# A nanobody against the 14 kDa subunit of replication protein A

A tyrosine stands on one helix of the target, with leucine and isoleucine a turn away and loops bearing phenylalanines and charged residues nearby. The target is the 14 kDa subunit of replication protein A from Collembola, the springtails, and the binder is a 126-residue nanobody. Every structure here, and every gain, loss or tie, is computed rather than measured.

Target sequence: MSTEGVARQRVNGALMNQYHGKPICVLGYILKADGGTSFQVKSSDGAQINVRLKQPISEPLSGLVEVYGIGQGKNLVLADGYTTFAEEVSAKFDIVTYNEYVKLINTTDEDNPWKLRT

Starting nanobody: QVQLVESGGGLVQAGGSLRLSCAASGNIPSIAYAGWYRQTPGSQRELVATINAEGNYGAGNTNYVDSVKGRFTISGDNAKNTVYLQMSSLKPEDTAVYYCNLFIWLRDPYSLKHYWGQGTQVTVSS

This is the structural model for those sequences.
């Protein structure tokens, strides 16, 4: 994924509604894929996010996935693409640390991310 | 194996300046996010400044606690895997141990790792 052409904000489920209509990136684990144009992802904070593609899925989906698209409300991404990872990478990925990072990059100036629950 | 080396602390007169550095050594592909925190004895570690380093080091990617706005500047150098805190117009209340905090993307395997520095003392005399 290139950051130079389109600015995409990494978000988790709790942040989705704030990014309605905006380009986002959601990283998480495949929950289920129906073989059609959609699948579900457990985001880094544990939320269930629906992902809708323009084209049918042509490969098996499992493990860690990074989804790129336009956020729609609190639990849908109109995706323009995604990246999958090898099983070894998916199994070892520290999603808890990733979620801390997502929260930090979305914190406002006045918040102290190490003192507050958010 | 990643190690953080903090430097640039020391004793300075009120109104003076210091530049703190935090260099990530080892085989490190990129810094994703960096922060500087400070701690005085008997207090919790508090946020000072942060920079979202993913992409580039633009002005909209930084945050500061109100007490340092206009006096401190966080910046980074991706080529050196180093983050800086430029401190100006220093006050005695800025006296603390300063810690850098880095989130780093590794390529092999793809992962995000989180590290704290050991701390560097800054002492501002009146």
């Amino acid at each position: 994924m290139s950051t130079e052409g389109v600015a995409r904000q990494r978000v988790n489920g709790a942040l989705m509604n704030q990014y309605h209509g905006k380009p986002i990136c959601v990283l998480g684990y495949i929950l289920k894929a129906d073989g059609g144009t959609s699948f579900q992802v457990k985001s880094s904070d544990g939320a269930q996010i629906n992902v809708r593609l323009k084209q049918p899925i042509s490969e098996p989906l499992s493990g860690l996935v990074e989804v790129y698209g336009i956020g729609q409300g609190k639990n849908l991404v109109l995706a323009d693409g995604y990246t999958t990872f090898a099983e070894e990478v998916s199994a070892k990925f520290d999603i808890v640390t990733y979620n801390e990072y997502v929260k930090l990059i979305n914190t406002t100036d006045e918040d102290n991310p190490w003192k507050l629950r958010t | 194996q990643v190690q953080l080396v903090e430097s640039g602390g020391g004793l300075v007169q009120a109104g003076g300046s210091l530049r703190l550095s935090c260099a990530a050594s080892g085989n490190i592909p990129s810094i994703a996010y960096a922060g500087w925190y400070r701690q005085t004895p008997g207090s919790q570690r508090e946020l000072v400044a942060t920079i979202n380093a993913e992409g580039n080091y633009g002005a909209g990617n930084t945050n500061y606690v109100d007490s340092v706005k206009g006096r401190f500047t966080i910046s980074g150098d991706n080529a050196k895997n180093t983050v800086y805190l430029q401190m100006s117009s220093l006050k005695p209340e800025d006296t603390a141990v300063y810690y850098c905090n880095l989130f780093i993307w590794l390529r092999d395997p793809y992962s995000l790792k989180h590290y704290w520095g050991q701390g560097t003392q800054v002492t501002v005399s009146s």

Numbering runs sequentially along each chain and follows no antibody scheme. In the starting model, the binder's Ala32, Tyr33, Glu54, Phe103 and Leu112 surround that helix tyrosine, target Tyr101. The binder's Trp105 and Tyr110 reach toward target Phe93. Each round makes its replacements in the current lead, the best design so far, and is judged against it.

## The end of CDR3, near target Asp94

Round 1. Think of serine 111 to asparagine as a predicted upgrade to binding. In the binder's CDR3, Ser111 only grazes target Phe93. Asn111 rests against that ring and hydrogen bonds to the backbone of target Lys92 and Asp94, probably because its amide reaches farther than a serine hydroxyl. Binder Lys113 also gains a salt bridge to target Asp94, and binder Trp105 meets target Arg10. This design becomes the current lead.

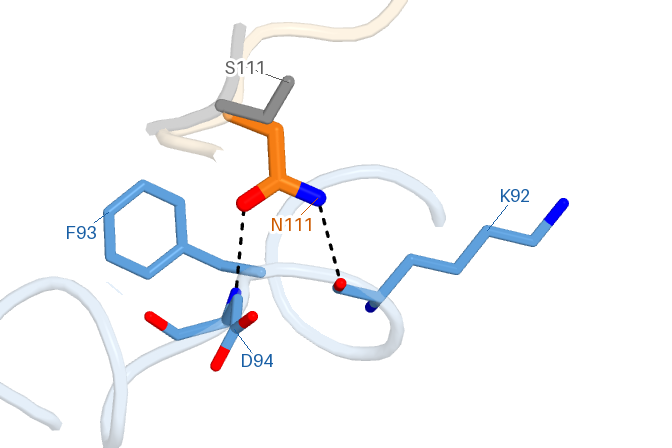
Serine 111 to asparagine beside target Lys92, Phe93 and Asp94, with the old side chain in gray, the new one in orange and target residues in blue. Each close-up shows one of several predicted models, with close polar atoms joined by dashes; the discussion ignores those that don't recur across predictions.

Round 2. The thing to know about histidine 114 to serine is that it strengthens the modelled interaction with the target. Both side chains at this binder CDR3 position merely brush target Thr97, so the contacts do not explain the gain. Ser114 joins Asn111 in the current lead.

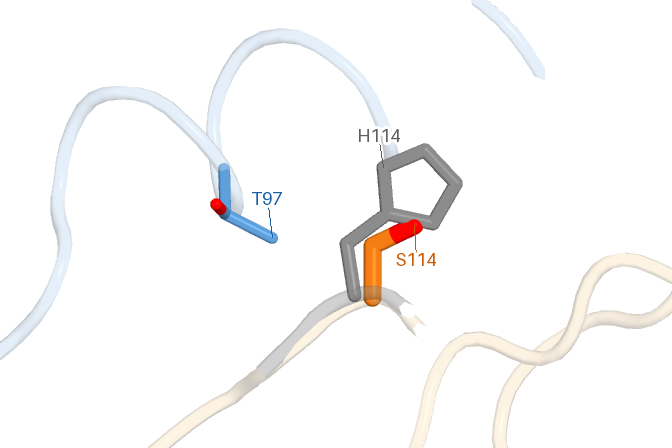
Histidine 114 to serine near target Thr97.

## The helix face around target Tyr101

Round 3. For predicted binding, tyrosine 33 to aspartate is very harmful. The binder's Tyr33, in CDR1, lies across target Tyr101, Leu104 and Ile105. Asp33 keeps only Tyr101, and the binder settles at a somewhat altered angle. A short, charged side chain is probably a poor cover for this greasy stretch of helix, since a carboxylate is costly to pull out of water. Tyr33 stays.

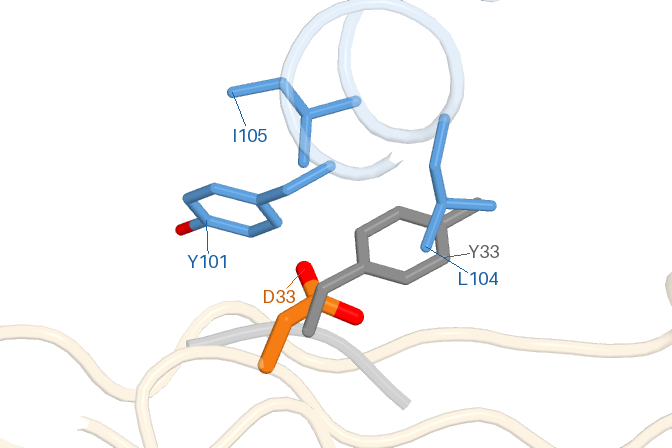
Tyrosine 33 to aspartate against target Tyr101, Leu104 and Ile105.

Round 4. Carrying alanine 32 to tryptophan and asparagine 52 to tryptophan, the nanobody is expected to bind far more weakly than the current lead. Its Ala32, in CDR1, sits against target Tyr101, and its Asn52, in CDR2, against target Ile105. Trp32 finds no lasting partner, while Trp52 only skims target Tyr101, Ile105 and Thr118.

The binder moves, and its Tyr110 gains a hydrogen bond to target Glu66. However, binder Glu54 loses its salt bridge to target Arg10 and its hydrogen bond to target Tyr101, and binder Phe103 leaves target Glu100. The added bulk may prevent a close approach, though the blame cannot be divided between the tryptophans. Neither is kept.

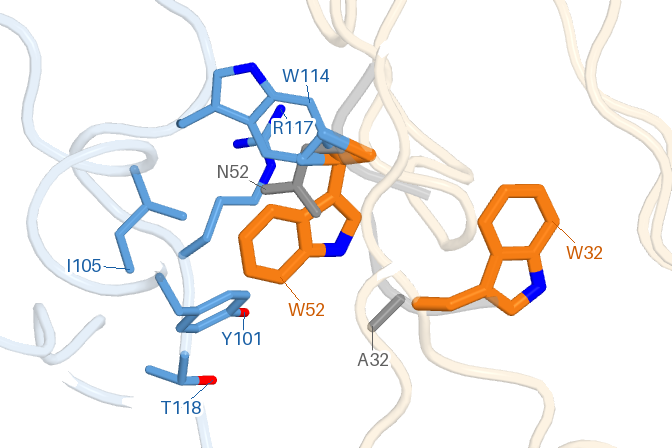
Alanine 32 to tryptophan and asparagine 52 to tryptophan, with the old binder laid onto the new pose, near target Tyr101, Ile105, Trp114, Arg117 and Thr118.

Round 5. Our calculations indicate that leucine 112 to tryptophan strongly disfavors complex formation. The binder's Leu112, in CDR3, nestles among target Thr97, Tyr98 and Tyr101. With Trp112 the binder cannot be placed reliably, so there are no new contacts to interpret. A plausible reading is that the space suits leucine and is too tight for an indole ring. Leu112 stays.

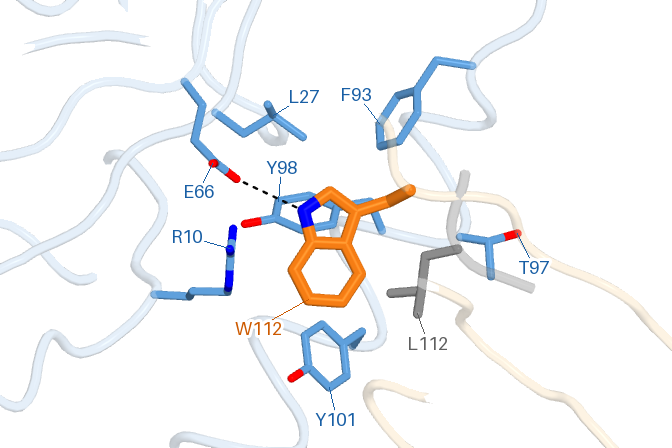
Leucine 112 to tryptophan among target Arg10, Leu27, Glu66, Phe93, Thr97, Tyr98 and Tyr101.

Round 6. The variant with alanine 32 to lysine shows a large loss in predicted affinity. The methyl group of binder Ala32 touches target Tyr101, whereas Lys32 holds no consistent contact with the target. Farther off, binder Tyr110 lets go of target Val89. Lysine and tryptophan both give up the Tyr101 contact, which suggests that position 32 needs a small side chain. Alanine is retained.

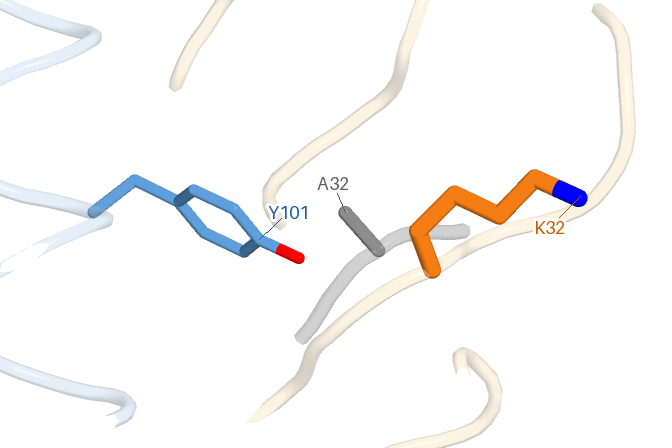
Alanine 32 to lysine beside target Tyr101.

## CDR3 along target Phe85 to Asp94

Round 7. Think of tyrosine 110 to phenylalanine as a neutral replacement for predicted binding. In the current lead, binder Tyr110 lies against target Met1, Phe85, Val89 and Phe93. Phe110 keeps all but Met1, and binder Trp105 picks up target Tyr101. The hydroxyl appears to add little on this hydrophobic patch. With nothing gained overall, the current lead stands.

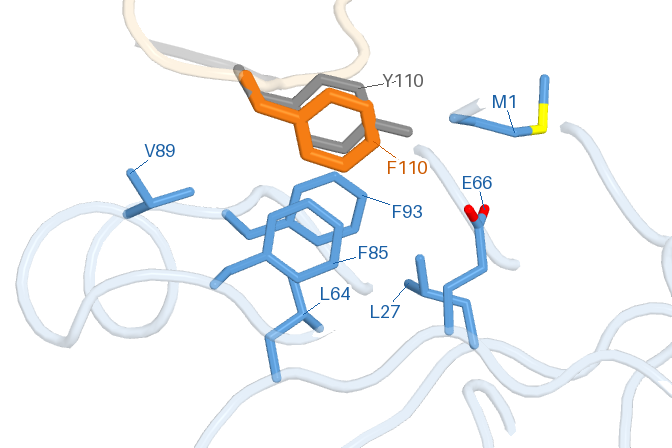
Tyrosine 110 to phenylalanine among target Met1, Leu27, Leu64, Glu66, Phe85, Val89 and Phe93.

Round 8. The thing to know about lysine 113 to glycine is that it greatly weakens the computed interaction. Binder Lys113 lies alongside target Asp94 and forms a salt bridge with it. Gly113 has no side chain to do either, and the nanobody docks in a different way. The charge pair probably helps hold CDR3 in register, and glycine may also loosen the loop. Lys113 stays.

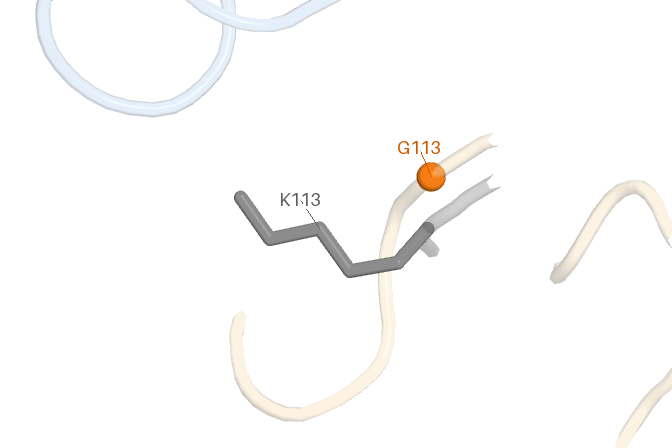
Lysine 113 to glycine, with the old binder laid onto the new pose and no target residue close enough to be drawn.

Round 9. For modelled binding, asparagine 111 to phenylalanine is very damaging. Binder Phe111 touches target Lys92, Phe93 and Asp94, but its ring cannot make the hydrogen bonds that Asn111 makes to the backbone there. Binder Lys113 also loses target Asp94, salt bridge included, while binder Glu54 rests more closely on target Arg10. Exposed backbone seems to need a polar partner more than a hydrophobic cover. Asn111 is retained.

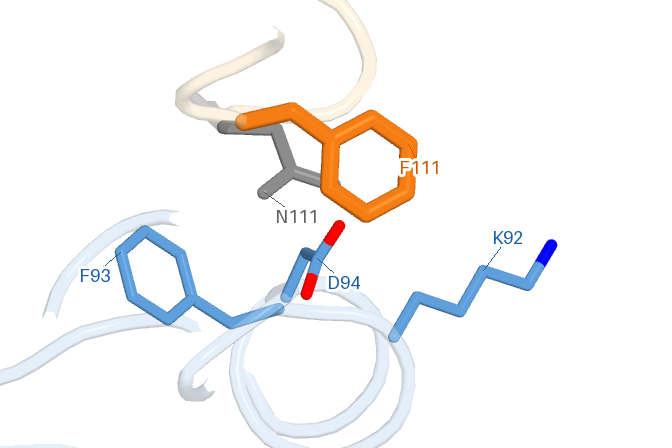
Asparagine 111 to phenylalanine beside target Lys92, Phe93 and Asp94.

Round 10. Carrying proline 29 to arginine and tyrosine 110 to leucine, the nanobody is predicted to be a stronger binder than the current lead. Binder position 29, in CDR1, has no persistent target contact as either residue. Binder Leu110 keeps target Phe85 and Val89 but gives up Met1 and Phe93. The binder repositions, and its Trp105 parts from target Arg10.

These lost contacts do not account for the gain. A change in CDR1 shape or a better fit for leucine could be responsible, but neither replacement is tested alone. Both pass into the current lead.

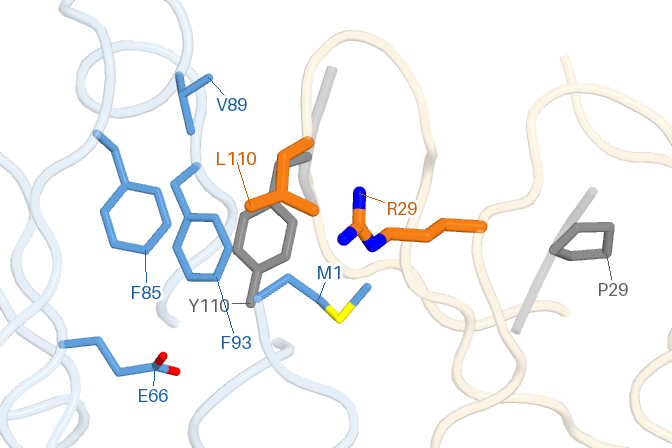
Tyrosine 110 to leucine and proline 29 to arginine, with target Met1, Glu66, Phe85, Val89 and Phe93.

## CDR3 beside target Thr97

Round 11. Our calculations indicate that phenylalanine 103 to asparagine, together with asparagine 111 to aspartate, strongly disfavors the complex. In the current lead, binder Phe103 spans target Thr97, Glu100, Tyr101 and Leu104, while binder Asn111 hydrogen bonds to the loop backbone. The variant yields no trustworthy docked structure. Asn103 removes a broad nonpolar surface, and Asp111 removes a hydrogen bond donor while placing negative charge near target Asp94. Either could be costly, and both are dropped.

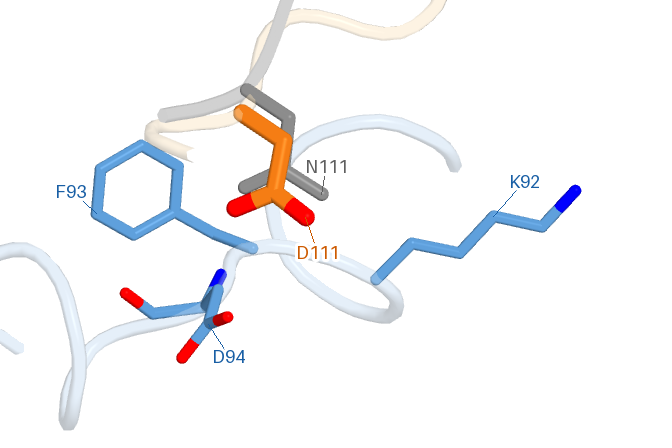
Asparagine 111 to aspartate, with the variant laid onto the earlier design's pose, beside target Lys92, Phe93 and Asp94.

Round 12. The variant with phenylalanine 103 to tryptophan shows a loss in predicted affinity. Binder Trp103 meets the same target residues as phenylalanine: Thr97, Glu100, Tyr101 and Leu104. Yet the binder is displaced, its Leu110 leaves target Val89, and its Lys113 no longer lies snugly along target Asp94. The larger ring may be accommodated at the expense of the rest of CDR3. Phe103 stays.

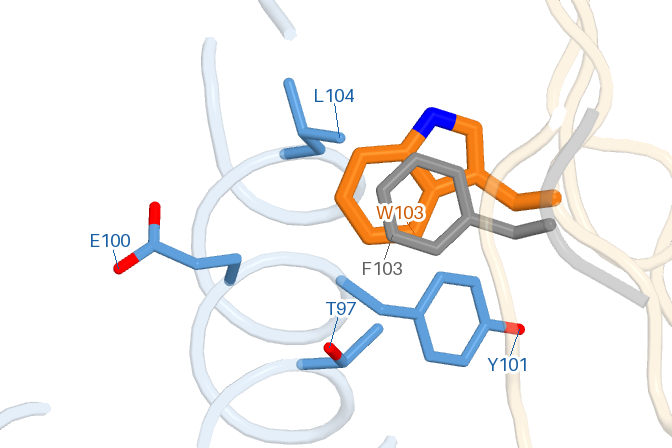
Phenylalanine 103 to tryptophan against target Thr97, Glu100, Tyr101 and Leu104.

Round 13. Think of phenylalanine 103 to histidine as a predicted downgrade to binding. Binder His103 holds on to target Tyr101 alone, releasing Thr97, Glu100 and Leu104. Again the binder moves and its Leu110 loses target Val89. With both a larger ring and a smaller, more polar one falling short, the site appears to select for phenylalanine's size and nonpolar character. The current lead is unchanged.

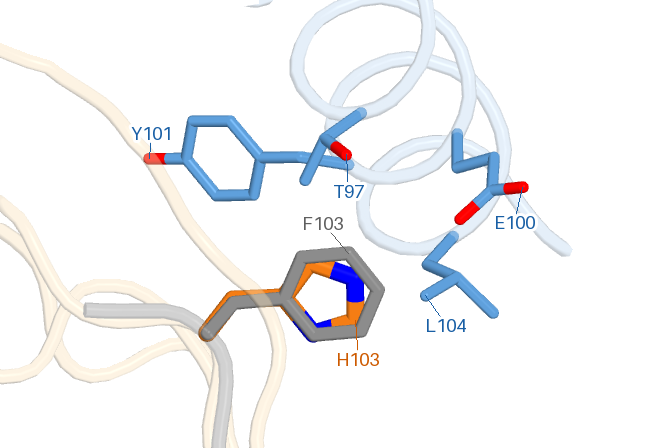
Phenylalanine 103 to histidine against target Thr97, Glu100, Tyr101 and Leu104.

Round 14. The thing to know about leucine 112 to asparagine is that it sharply weakens the predicted interaction. Binder Leu112 now touches target Phe93 as well as Thr97, Tyr98 and Tyr101. With Asn112, the calculation settles on no dependable arrangement of the complex. Asparagine is close to leucine in shape but polar, so this result and round 5 suggest that the aromatic pocket needs both modest size and hydrophobicity. Leu112 stays.

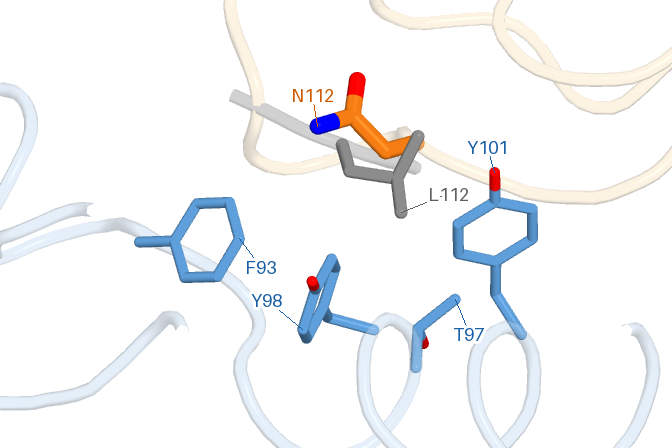
Leucine 112 to asparagine among target Phe93, Thr97, Tyr98 and Tyr101.

## The flanks of the aromatic patch

Round 15. For computed binding, the pairing of tyrosine 33 to histidine with leucine 110 to histidine is inconsequential. Binder His33 keeps target Tyr101 and Leu104 but loses Ile105. Binder His110 keeps target Phe85 and Val89 and adds Phe93, as the nanobody adjusts its seat. A ring at 33 seems to preserve more of the helix cover than aspartate does, although a loss at one position could mask a gain at the other. Neither histidine is carried forward.

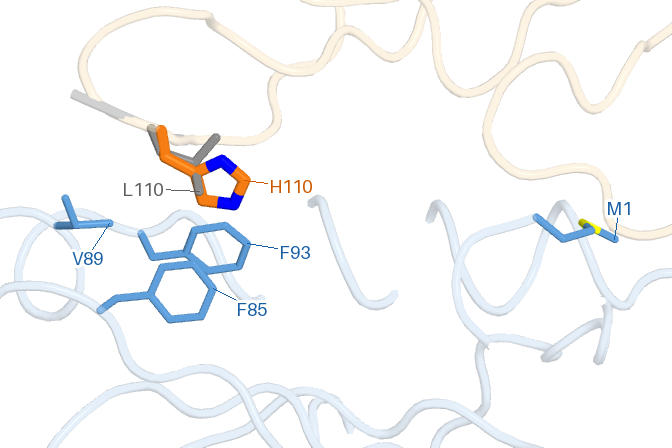
Leucine 110 to histidine near target Met1, Phe85, Val89 and Phe93.

Round 16. Carrying lysine 113 to tyrosine, the nanobody is expected to be a much weaker binder than the current lead. The salt bridge from binder Lys113 to target Asp94 disappears, and Tyr113 makes only glancing contact with target Asp94 and Thr97. The binder slides, and its Leu110 comes away from target Val89. Since glycine and tyrosine both do badly here, the positive charge is probably what matters. Lys113 is retained.

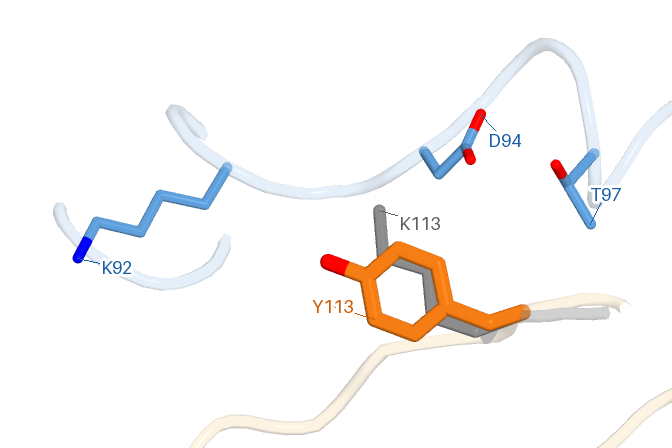
Lysine 113 to tyrosine near target Lys92, Asp94 and Thr97.

Round 17. Our calculations indicate that leucine 110 to phenylalanine is neutral toward complex formation. Binder Phe110 adds target Phe93 to the Phe85 and Val89 contacts that leucine makes. With a change in the binder's placement, its Trp105 regains target Arg10, while its framework Leu47 loses target Trp114. These changes may offset each other, and the current lead keeps Leu110.

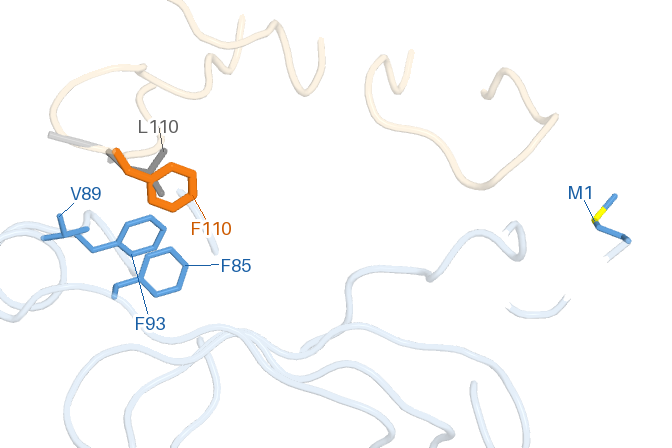
Leucine 110 to phenylalanine near target Met1, Phe85, Val89 and Phe93.

## The whole interface

The best design overall comes from round 10. It carries proline 29 to arginine, tyrosine 110 to leucine, serine 111 to asparagine and histidine 114 to serine. It is predicted to bind far better than the starting nanobody, and its interface is modelled with confidence.

Final nanobody: QVQLVESGGGLVQAGGSLRLSCAASGNIRSIAYAGWYRQTPGSQRELVATINAEGNYGAGNTNYVDSVKGRFTISGDNAKNTVYLQMSSLKPEDTAVYYCNLFIWLRDPLNLKSYWGQGTQVTVSS

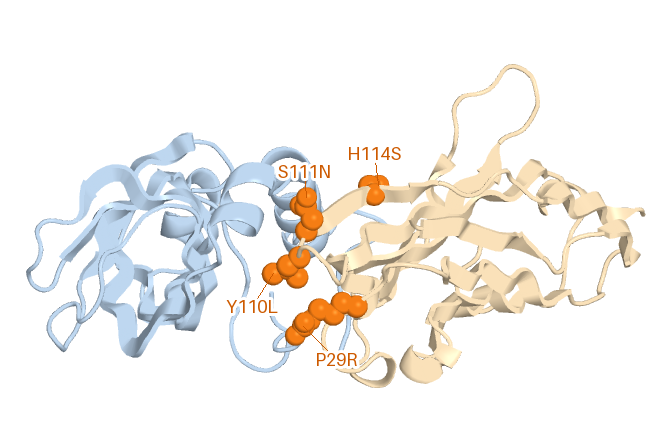
The final complex, with the target in pale blue, the binder in pale orange and the side chains that differ from the start as orange spheres.

The predictions favor a closely fitted, mostly nonpolar cover over the helix around target Tyr101. On the binder, that means leucine at 112, phenylalanine at 103, a small residue such as alanine at 32, and a ring at 33, where tyrosine reaches target Leu104 and Ile105. Binder Trp105 against target Phe93 and Tyr98, and binder Glu54 against target Arg10 and Tyr101, also belong to the interface, though neither is varied.

Along the target loop, the predictions favor specific polar partners: binder Asn111 for the backbone of target Lys92 and Asp94, and binder Lys113 for the Asp94 carboxylate. Binder position 110, over target Phe85 and Val89, is more forgiving, with leucine and aromatic rings both serving. Binder Ser114 and Arg29 come with predicted gains that no contact explains, and the arginine's own share is unknown.

The predictions argue against bulk at binder positions 32, 103 and 112, against polar side chains at 103 and 112, and against aspartate at 33. They also disfavor giving up the hydrogen bonds at 111 or the positive charge at 113, even for a large aromatic side chain.